Researcher: What surface does this minibinder cover on its target, a DUF1877 family protein from Zooshikella?

The target sequence is: MSMNAYFRRMSYGTIHKILSSPEWLPRVIFTECDKTTLDIDKSWHIIHYLLCGSAQTTDELISEVILGGRPISADDLGCGPARYFEPLKVALIADELAPIDAKQLMRHYSVGKFSRAGIYGKCSDAVDDISFISCNFDSLKAFYITAAHNKEGIITVII

The starting binder, 87 residues long, is: GKVKGLELLIKLLSEEQKEEKGVKVKYTPARVKMLVYKYLRKKLGVRDIKLIEKIANENVEAFKKLVKEKLGKNADNIEVEFPPIFQ

Folding the sequences together gives this model.
């Protein structure tokens, strides 16, 4: 079973309830197949690297899109804890993402650079692999913009 | 029941080991629960939420029991690392 990145948007009131009862996380992430949950599969680390040029987080806001947020609990789920953003932070991140075009971002796609940086996930120069990353970035950007418009927070988990 | 729960846990641990490619993966009760939900919903397409929760809780309890029997510790505070299987 691979490590995917999952994102769930919801009101901050609901996030606050989850903070008090983290045992609800699996249901929140997996049992609702609706438009409030996004699965970008194994593309998360490549997208993170394309956004900020590093395998780790940096001090730039854009590096928080995938790997940022406050921990929901101390539990390590495999690639750190589940994390969340408050609605104001979501809006700031969405503003940072809004001008970024997928075509421009993918100009930096480089299997050699990903390998040297230790990026998780399989990648190749095959058109389907490149399209997969590009499409997931578009979905992720749209997800943050939608959450910002709705004044929602976001839960992130890599599992 | 219990037999199904333990078999699912063994399968999840085996598949996760193959997919991690030399990365040590820590297993906690929380991770086990997440993996069972992921497997049942995403791979098997199970829609019965009450059934998913039952199986997940059974697997978490089986994991805790296994860890206690093997290590004599509370599984809430124990990590199980798997050896690398790729690279």
């Amino acid at each position: 079973m691979s490590m995917n990145a999952y994102f769930r948007r919801m009101s901050y009131g609901t996030i606050h309830k989850i903070l008090s009862s983290p045992e609800w996380l699996p249901r929140v992430i997996f049992t609702e197949c609706d438009k409030t949950t996004l699965d970008i599969d194994k593309s998360w680390h490549i997208i993170h690297y394309l956004l900020c040029g590093s395998a780790q987080t940096t001090d730039e806001l854009i590096s928080e899109v995938i790997l940022g947020g406050r921990p929901i609990s101390a539990d390590d789920l495999g690639c750190g804890p589940a994390r969340y953003f408050e609605p104001l932070k979501v809006a700031l991140i969405a503003d940072e993402l809004a001008p970024i075009d997928a075509k421009q971002l993918m100009r930096h796609y480089s299997v050699g650079k990903f390998s040297r940086a230790g990026i998780y996930g399989k990648c190749s120069d095959a058109v389907d692999d490149i399209s997969f990353i590009s499409c997931n970035f578009d979905s992720l950007k749209a997800f943050y913009i939608t959450a910002a418009h709705n004044k929602e927070g976001i839960i992130t988990v890599i599992i | 029941g219990k037999v199904k729960g333990l078999e699912l846990l063994i399968k999840l641990l085996s598949e996760e080991q193959k997919e991690e490619k030399g990365v040590k993966v820590k297993y906690t009760p929380a991770r086990v629960k997440m993996l069972v939900y992921k497997y049942l919903r995403k791979k098997l397409g199970v829609r019965d939420i009450k059934l998913i929760e039952k199986i997940a809780n059974e697997n978490v309890e089986a994991f805790k029991k296994l860890v206690k029997e093997k290590l004599g510790k509370n599984a809430d505070n124990i990590e199980v690392e798997f050896p690398p299987i790729f690279q």

Modeller: It covers a largely hydrophobic patch formed by the target's Pro26, Phe30, Leu77, Val157 and Ile159, bordered by the N-terminal Met1 and the charged Arg27, Asp39 and Asp75. The binder's second helix supplies most of the contact. All the complexes here are models, and the binding outcomes are predicted from them rather than measured. Each variant puts substitutions into the best binder so far, the template, and is compared with it.

Researcher: What does E15V/Y39R do?

Modeller: It comes out level in the prediction, so the template stays. The binder's Glu15 shares a backbone hydrogen bond with target Met1, and its Tyr39 and Glu16 rest against that residue. The variant loses these contacts, which suggests they contribute little.

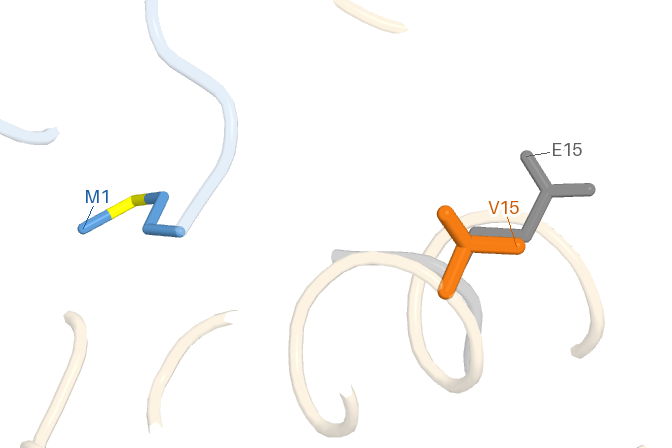
E15V beside target Met1, with the old side chain in gray, the new one in orange and the target in blue. Each close-up shows one of several predicted models, with close polar atoms joined by dashes; the discussion ignores those that don't recur across predictions.

Researcher: And K21R/K33R?

Modeller: The prediction is about the same, and neither is kept. Binder position 21, in a loop, has no lasting target contact either way, while Arg33 lies against target Pro26 as the lysine does.

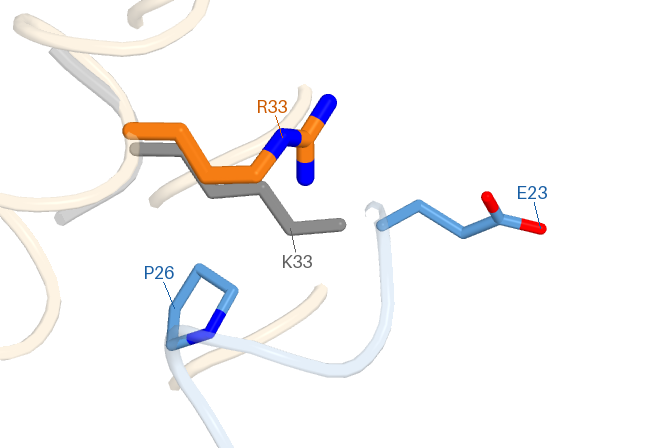
K33R with target Glu23 and Pro26.

Researcher: What about E19W, in the first helix?

Modeller: It ties with the template and is set aside. The binder's Glu19 only grazes target Met1 and Ser2. Tryptophan settles against both, but the added contact brings no predicted advantage.

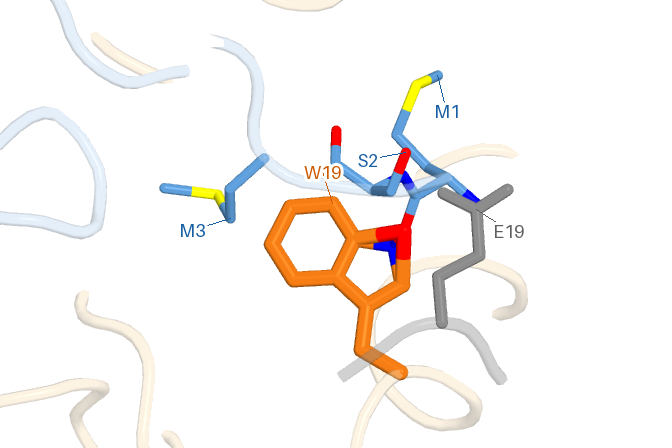
E19W with target Met1, Ser2 and Met3.

Researcher: How does K33M fare?

Modeller: It comes out neither ahead nor behind, leaving the template unchanged. Methionine meets target Pro26 as lysine does, so the charge seems dispensable. Elsewhere, binder Arg31 and Arg41 lose touch with target Ile159 and Thr31, respectively.

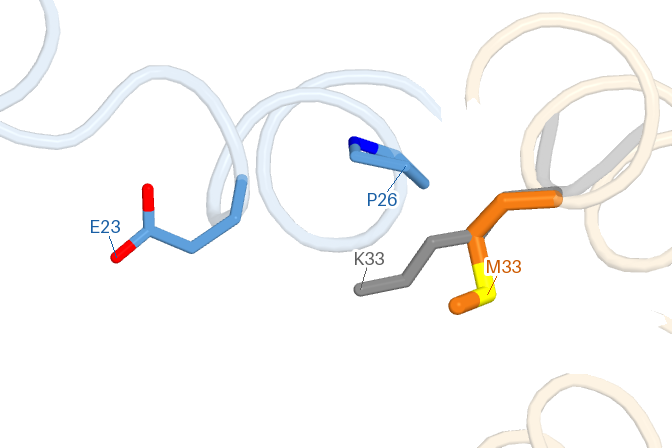
K33M with target Glu23 and Pro26.

Researcher: What happens with Y37R?

Modeller: It falls far behind in the prediction and is dropped. The binder's Tyr37 spreads from the second helix over target Pro26, Arg27, Phe30 and Thr31. With arginine, the binder has no reliable modelled placement. Plausibly the patch needs the aromatic ring, and a positive charge sits poorly near target Arg27.

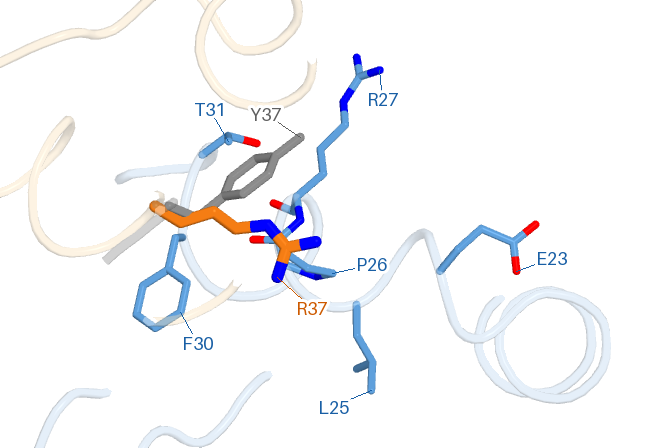
Y37R, laid onto the earlier design's pose, with target Pro26, Arg27, Phe30 and Thr31.

Researcher: And A30E/F82L?

Modeller: That pair comes out behind, so the template stands. Binder Ala30 touches target Asp75, and glutamate brings a like charge close to it. Repulsion is a likely cause, although F82L, which has no stable target contact before or after, could also matter.

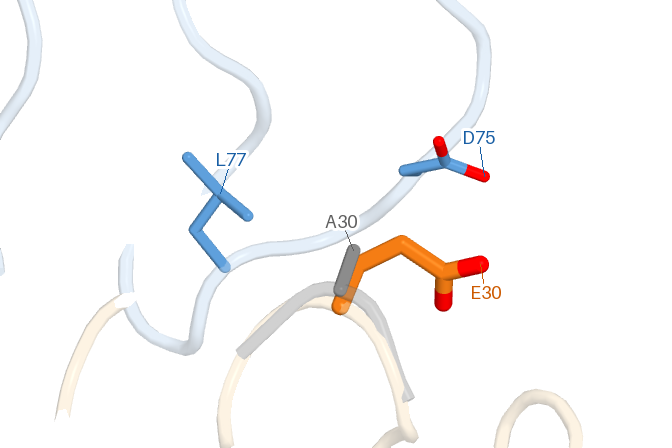
A30E with target Asp75 and Leu77.

Researcher: What about V23F/A30L?

Modeller: This variant comes out ahead in the prediction and becomes the template. Where alanine reaches only target Asp75, the binder's Leu30 also reaches Pro22, Pro26 and Leu77. Binder Thr28 gains a hydrogen bond to Asp75, while binder Arg31 moves its hydrogen bond from the backbone of target Leu77 to that of Asp76 and leaves Gly78 and Ile159. Binder Phe23 has no consistent contact in this model, so better hydrophobic coverage by leucine is the likelier explanation, though the two are not separated.

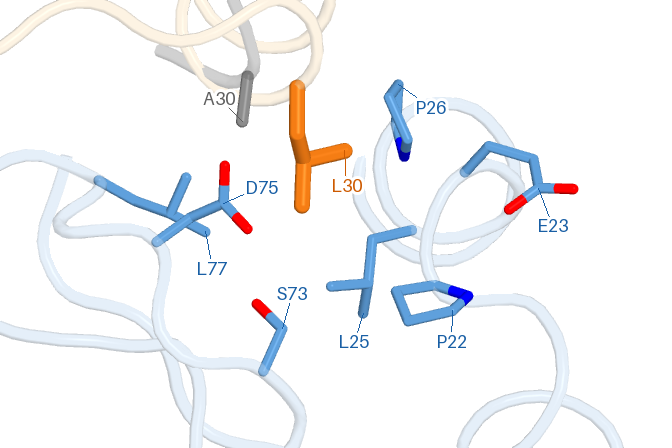
A30L with target Pro22, Pro26, Asp75 and Leu77.

Researcher: How does K26Q/E53Q compare?

Modeller: It lands behind the new template and is not kept. Glu53, in the binder's third helix, forms a salt bridge with target Arg27, which neutral glutamine hardly reaches. Binder position 26 only brushes target Asp76 either way, pointing to the lost charge pair as the probable cost.

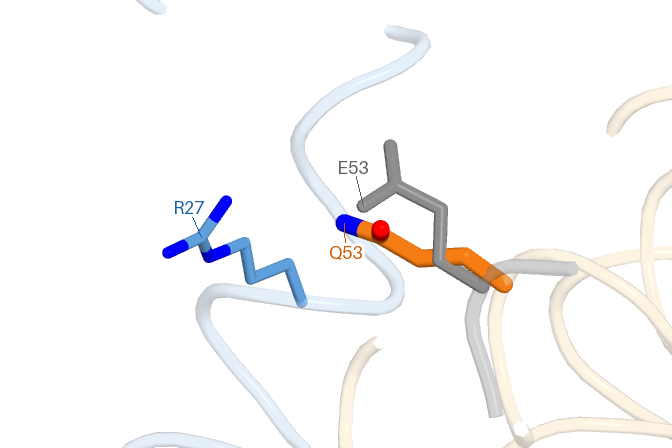
E53Q with target Arg27.

Researcher: And L30V/K42R?

Modeller: The prediction puts it far behind, and it is discarded. The shorter, branched valine retains target Asp75 but gives up Pro22, Pro26 and Leu77, and binder Thr28 loses its hydrogen bond. Binder Arg42 preserves the salt bridge to target Asp39 but no longer touches Tyr6. Reduced packing at either position could contribute.

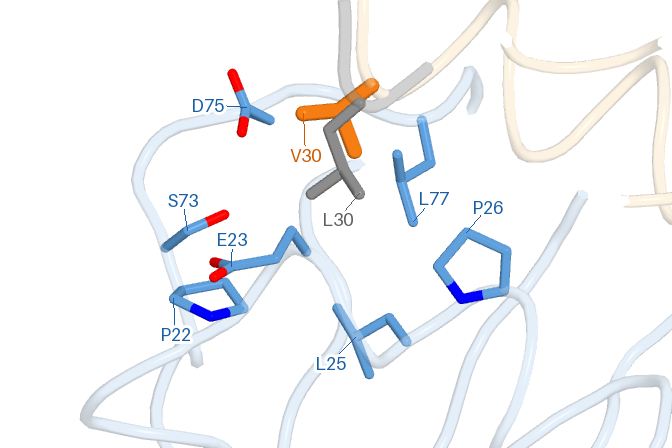
L30V with target Pro22, Pro26, Asp75 and Leu77.

Researcher: What does E19F/M34I do?

Modeller: It comes out behind, so neither carries forward. The binder's Met34 nestles among target Leu25, Pro26, Phe30, Leu77, Val157 and Ile159. Isoleucine misses Leu25 and Val157, suggesting that reach matters as well as hydrophobicity. However, binder Phe19 also loses most of the contact that Glu19 makes with target Met1 and Ser2 in this template.

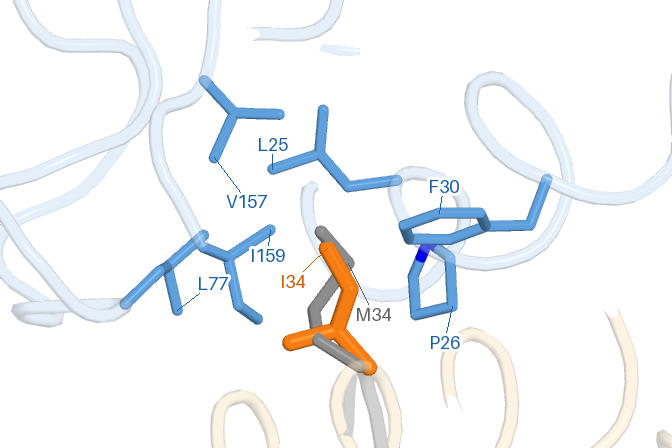
M34I with target Leu25, Pro26, Phe30, Leu77, Val157 and Ile159.

Researcher: What about R31W/K33M?

Modeller: This one also finishes behind and is dropped. Tryptophan still touches target Leu77, but loses the salt bridge and backbone hydrogen bond that binder Arg31 makes with target Asp76. The binder's Thr28 hydrogen bond goes too, and its Met33 scarcely meets target Pro26. Since K33M alone is neutral on the earlier template, R31W is the stronger suspect.

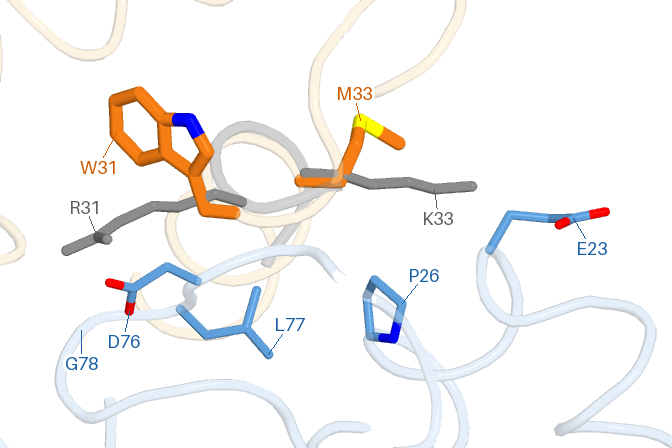
R31W/K33M with target Pro26, Asp76 and Leu77.

Researcher: And E19K/F23H?

Modeller: It draws level in the prediction, and the template is retained. Binder Lys19 hydrogen-bonds to the backbone of target Met1, where glutamate rests against Met1 and Ser2. Neither ring at binder position 23 holds a target contact here.

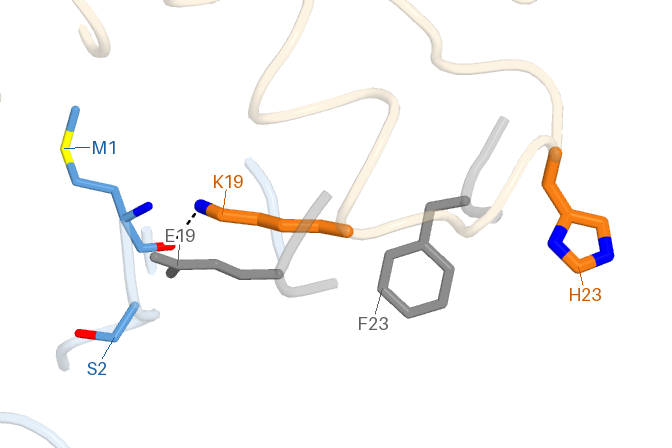
E19K/F23H with target Met1 and Ser2, the old binder laid onto the new pose.

Researcher: How does E20N/K24S fare?

Modeller: It comes out ahead and takes over as the template. The old loop residues make little or no target contact. Now binder Asn20 touches target Met3 and hydrogen-bonds to Tyr120 and the Met1 backbone, while binder Ser24 pairs backbone to backbone with target Gly78. Between them, the binder's Phe23 settles against target Trp44, Gly78 and Cys79, although binder Arg31 loses its hydrogen bond to the target Asp76 backbone. Smaller, uncharged residues may let the loop approach, but neither substitution can be credited alone.

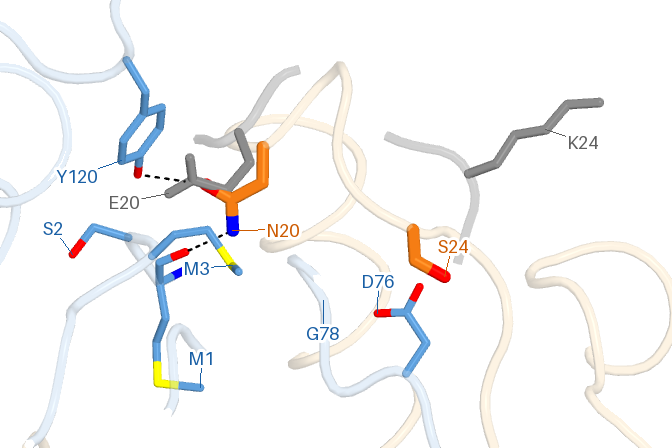
E20N/K24S with target Met1, Met3, Gly78 and Tyr120.

Researcher: What happens with F23K/L30K?

Modeller: It drops far behind in the prediction and is not adopted. Binder Lys23 abandons the ring's site on target Met3, Trp44, Gly78, Cys79 and Tyr120, and the loop's hydrogen bonds to Tyr120 and Gly78 disappear. Binder Lys30 gains a salt bridge with target Asp75 but loses Pro22, Pro26 and Leu77. Charge pairing apparently cannot repay the combined loss.

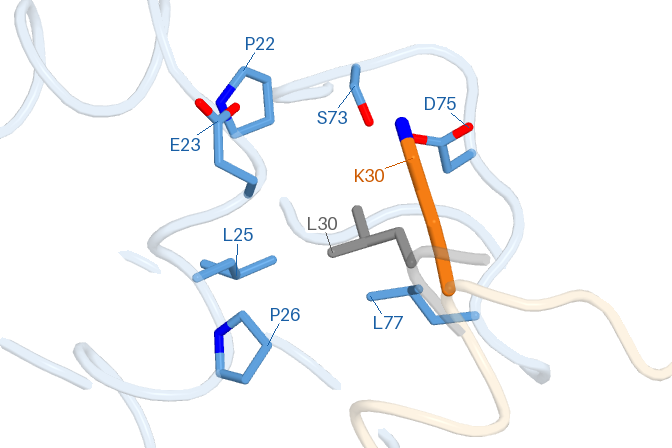
L30K with target Pro22, Pro26, Asp75 and Leu77.

Researcher: And F23L/L30R?

Modeller: That also comes out far behind, so the template holds. Binder Arg30 pairs with target Asp75 and keeps Pro22, but misses Pro26 and Leu77. Binder Leu23, though hydrophobic, does not stay on the target, and binder Asn20 lets go of target Met3 and Tyr120. Both substitutions may share the cost.

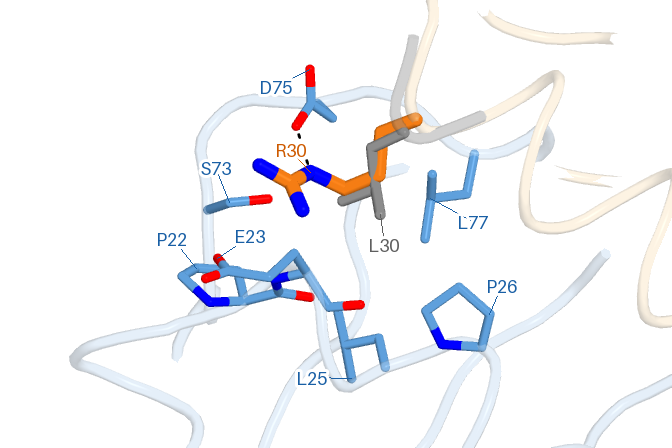
L30R with target Pro22, Pro26, Asp75 and Leu77.

Researcher: What about F23M/K26E?

Modeller: It ends up behind and is set aside. Binder Met23 loses the ring's contacts, and binder Asn20 loses its hydrogen bonds to target Met1 and Tyr120. A flat aromatic side chain may be what seats this loop. K26E could contribute too, since it reverses a charge and removes a glancing contact with target Asp76.

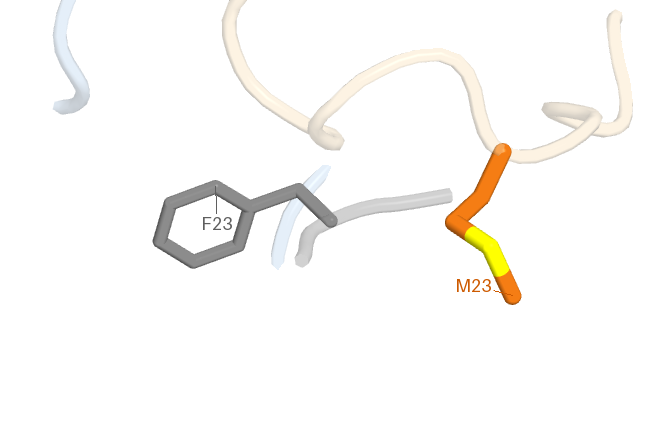
F23M, the old binder laid onto the new pose, with no target residue close enough to draw.

Researcher: What does K21P do?

Modeller: It comes out ahead in the prediction and becomes the template. Neither residue at binder position 21 engages the target, and the added contact, binder Lys43 against target Met1, does not clearly explain the gain. Proline restricts the backbone, so it may steady the loop in its bound shape.

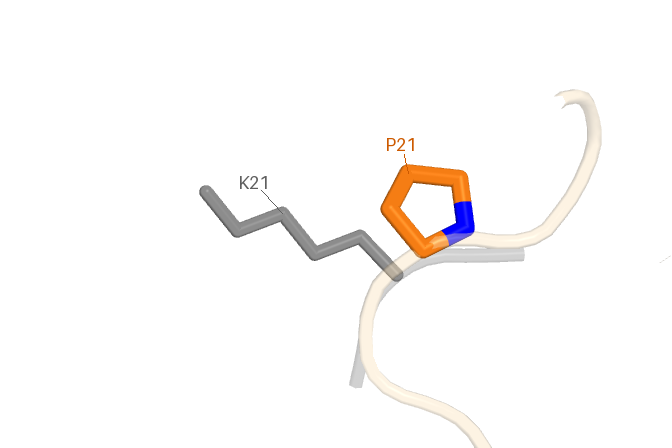
K21P, with no target residue close enough to draw.

Researcher: Which design is best overall?

Modeller: The one carrying E20N/K21P/V23F/K24S/A30L. It comes out far ahead of the start in the prediction, with a confidently modelled interface.

Its sequence is: GKVKGLELLIKLLSEEQKENPGFSVKYTPLRVKMLVYKYLRKKLGVRDIKLIEKIANENVEAFKKLVKEKLGKNADNIEVEFPPIFQ

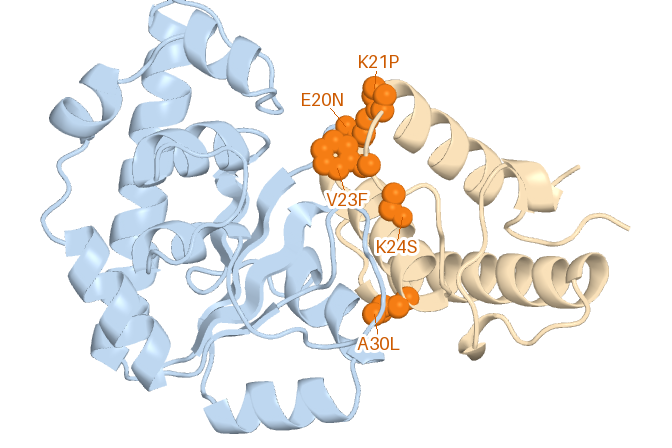
The whole final complex, with the target pale blue, the binder pale orange and side chains that differ from the start as orange spheres.

Researcher: So what does this target want from a binder?

Modeller: The predictions favor a helix that covers the hydrophobic patch with side chains of sufficient reach: leucine at binder position 30, methionine at 34 and an aromatic tyrosine at 37. They also favor a loop that lays binder Phe23 against target Trp44 and Tyr120, supported by small polar residues at 20 and 24 and proline at 21. Of these, only positions 21 and 37 are isolated by single substitutions.

Around that core, the favored design has polar partners: binder Thr28 for target Asp75, binder Lys42 for target Asp39, binder Glu53 for target Arg27, and binder Arg31 for the target loop around Leu77. The binder's Lys38 and Arg41 bond to the target backbone but are never varied, and position 33 appears tolerant.

The predictions argue against arginine at binder position 37 and, from paired substitutions, against a charge or valine at 30, isoleucine at 34, tryptophan at 31, losing the acid at 53, or removing the ring at 23 once the loop lies on the target.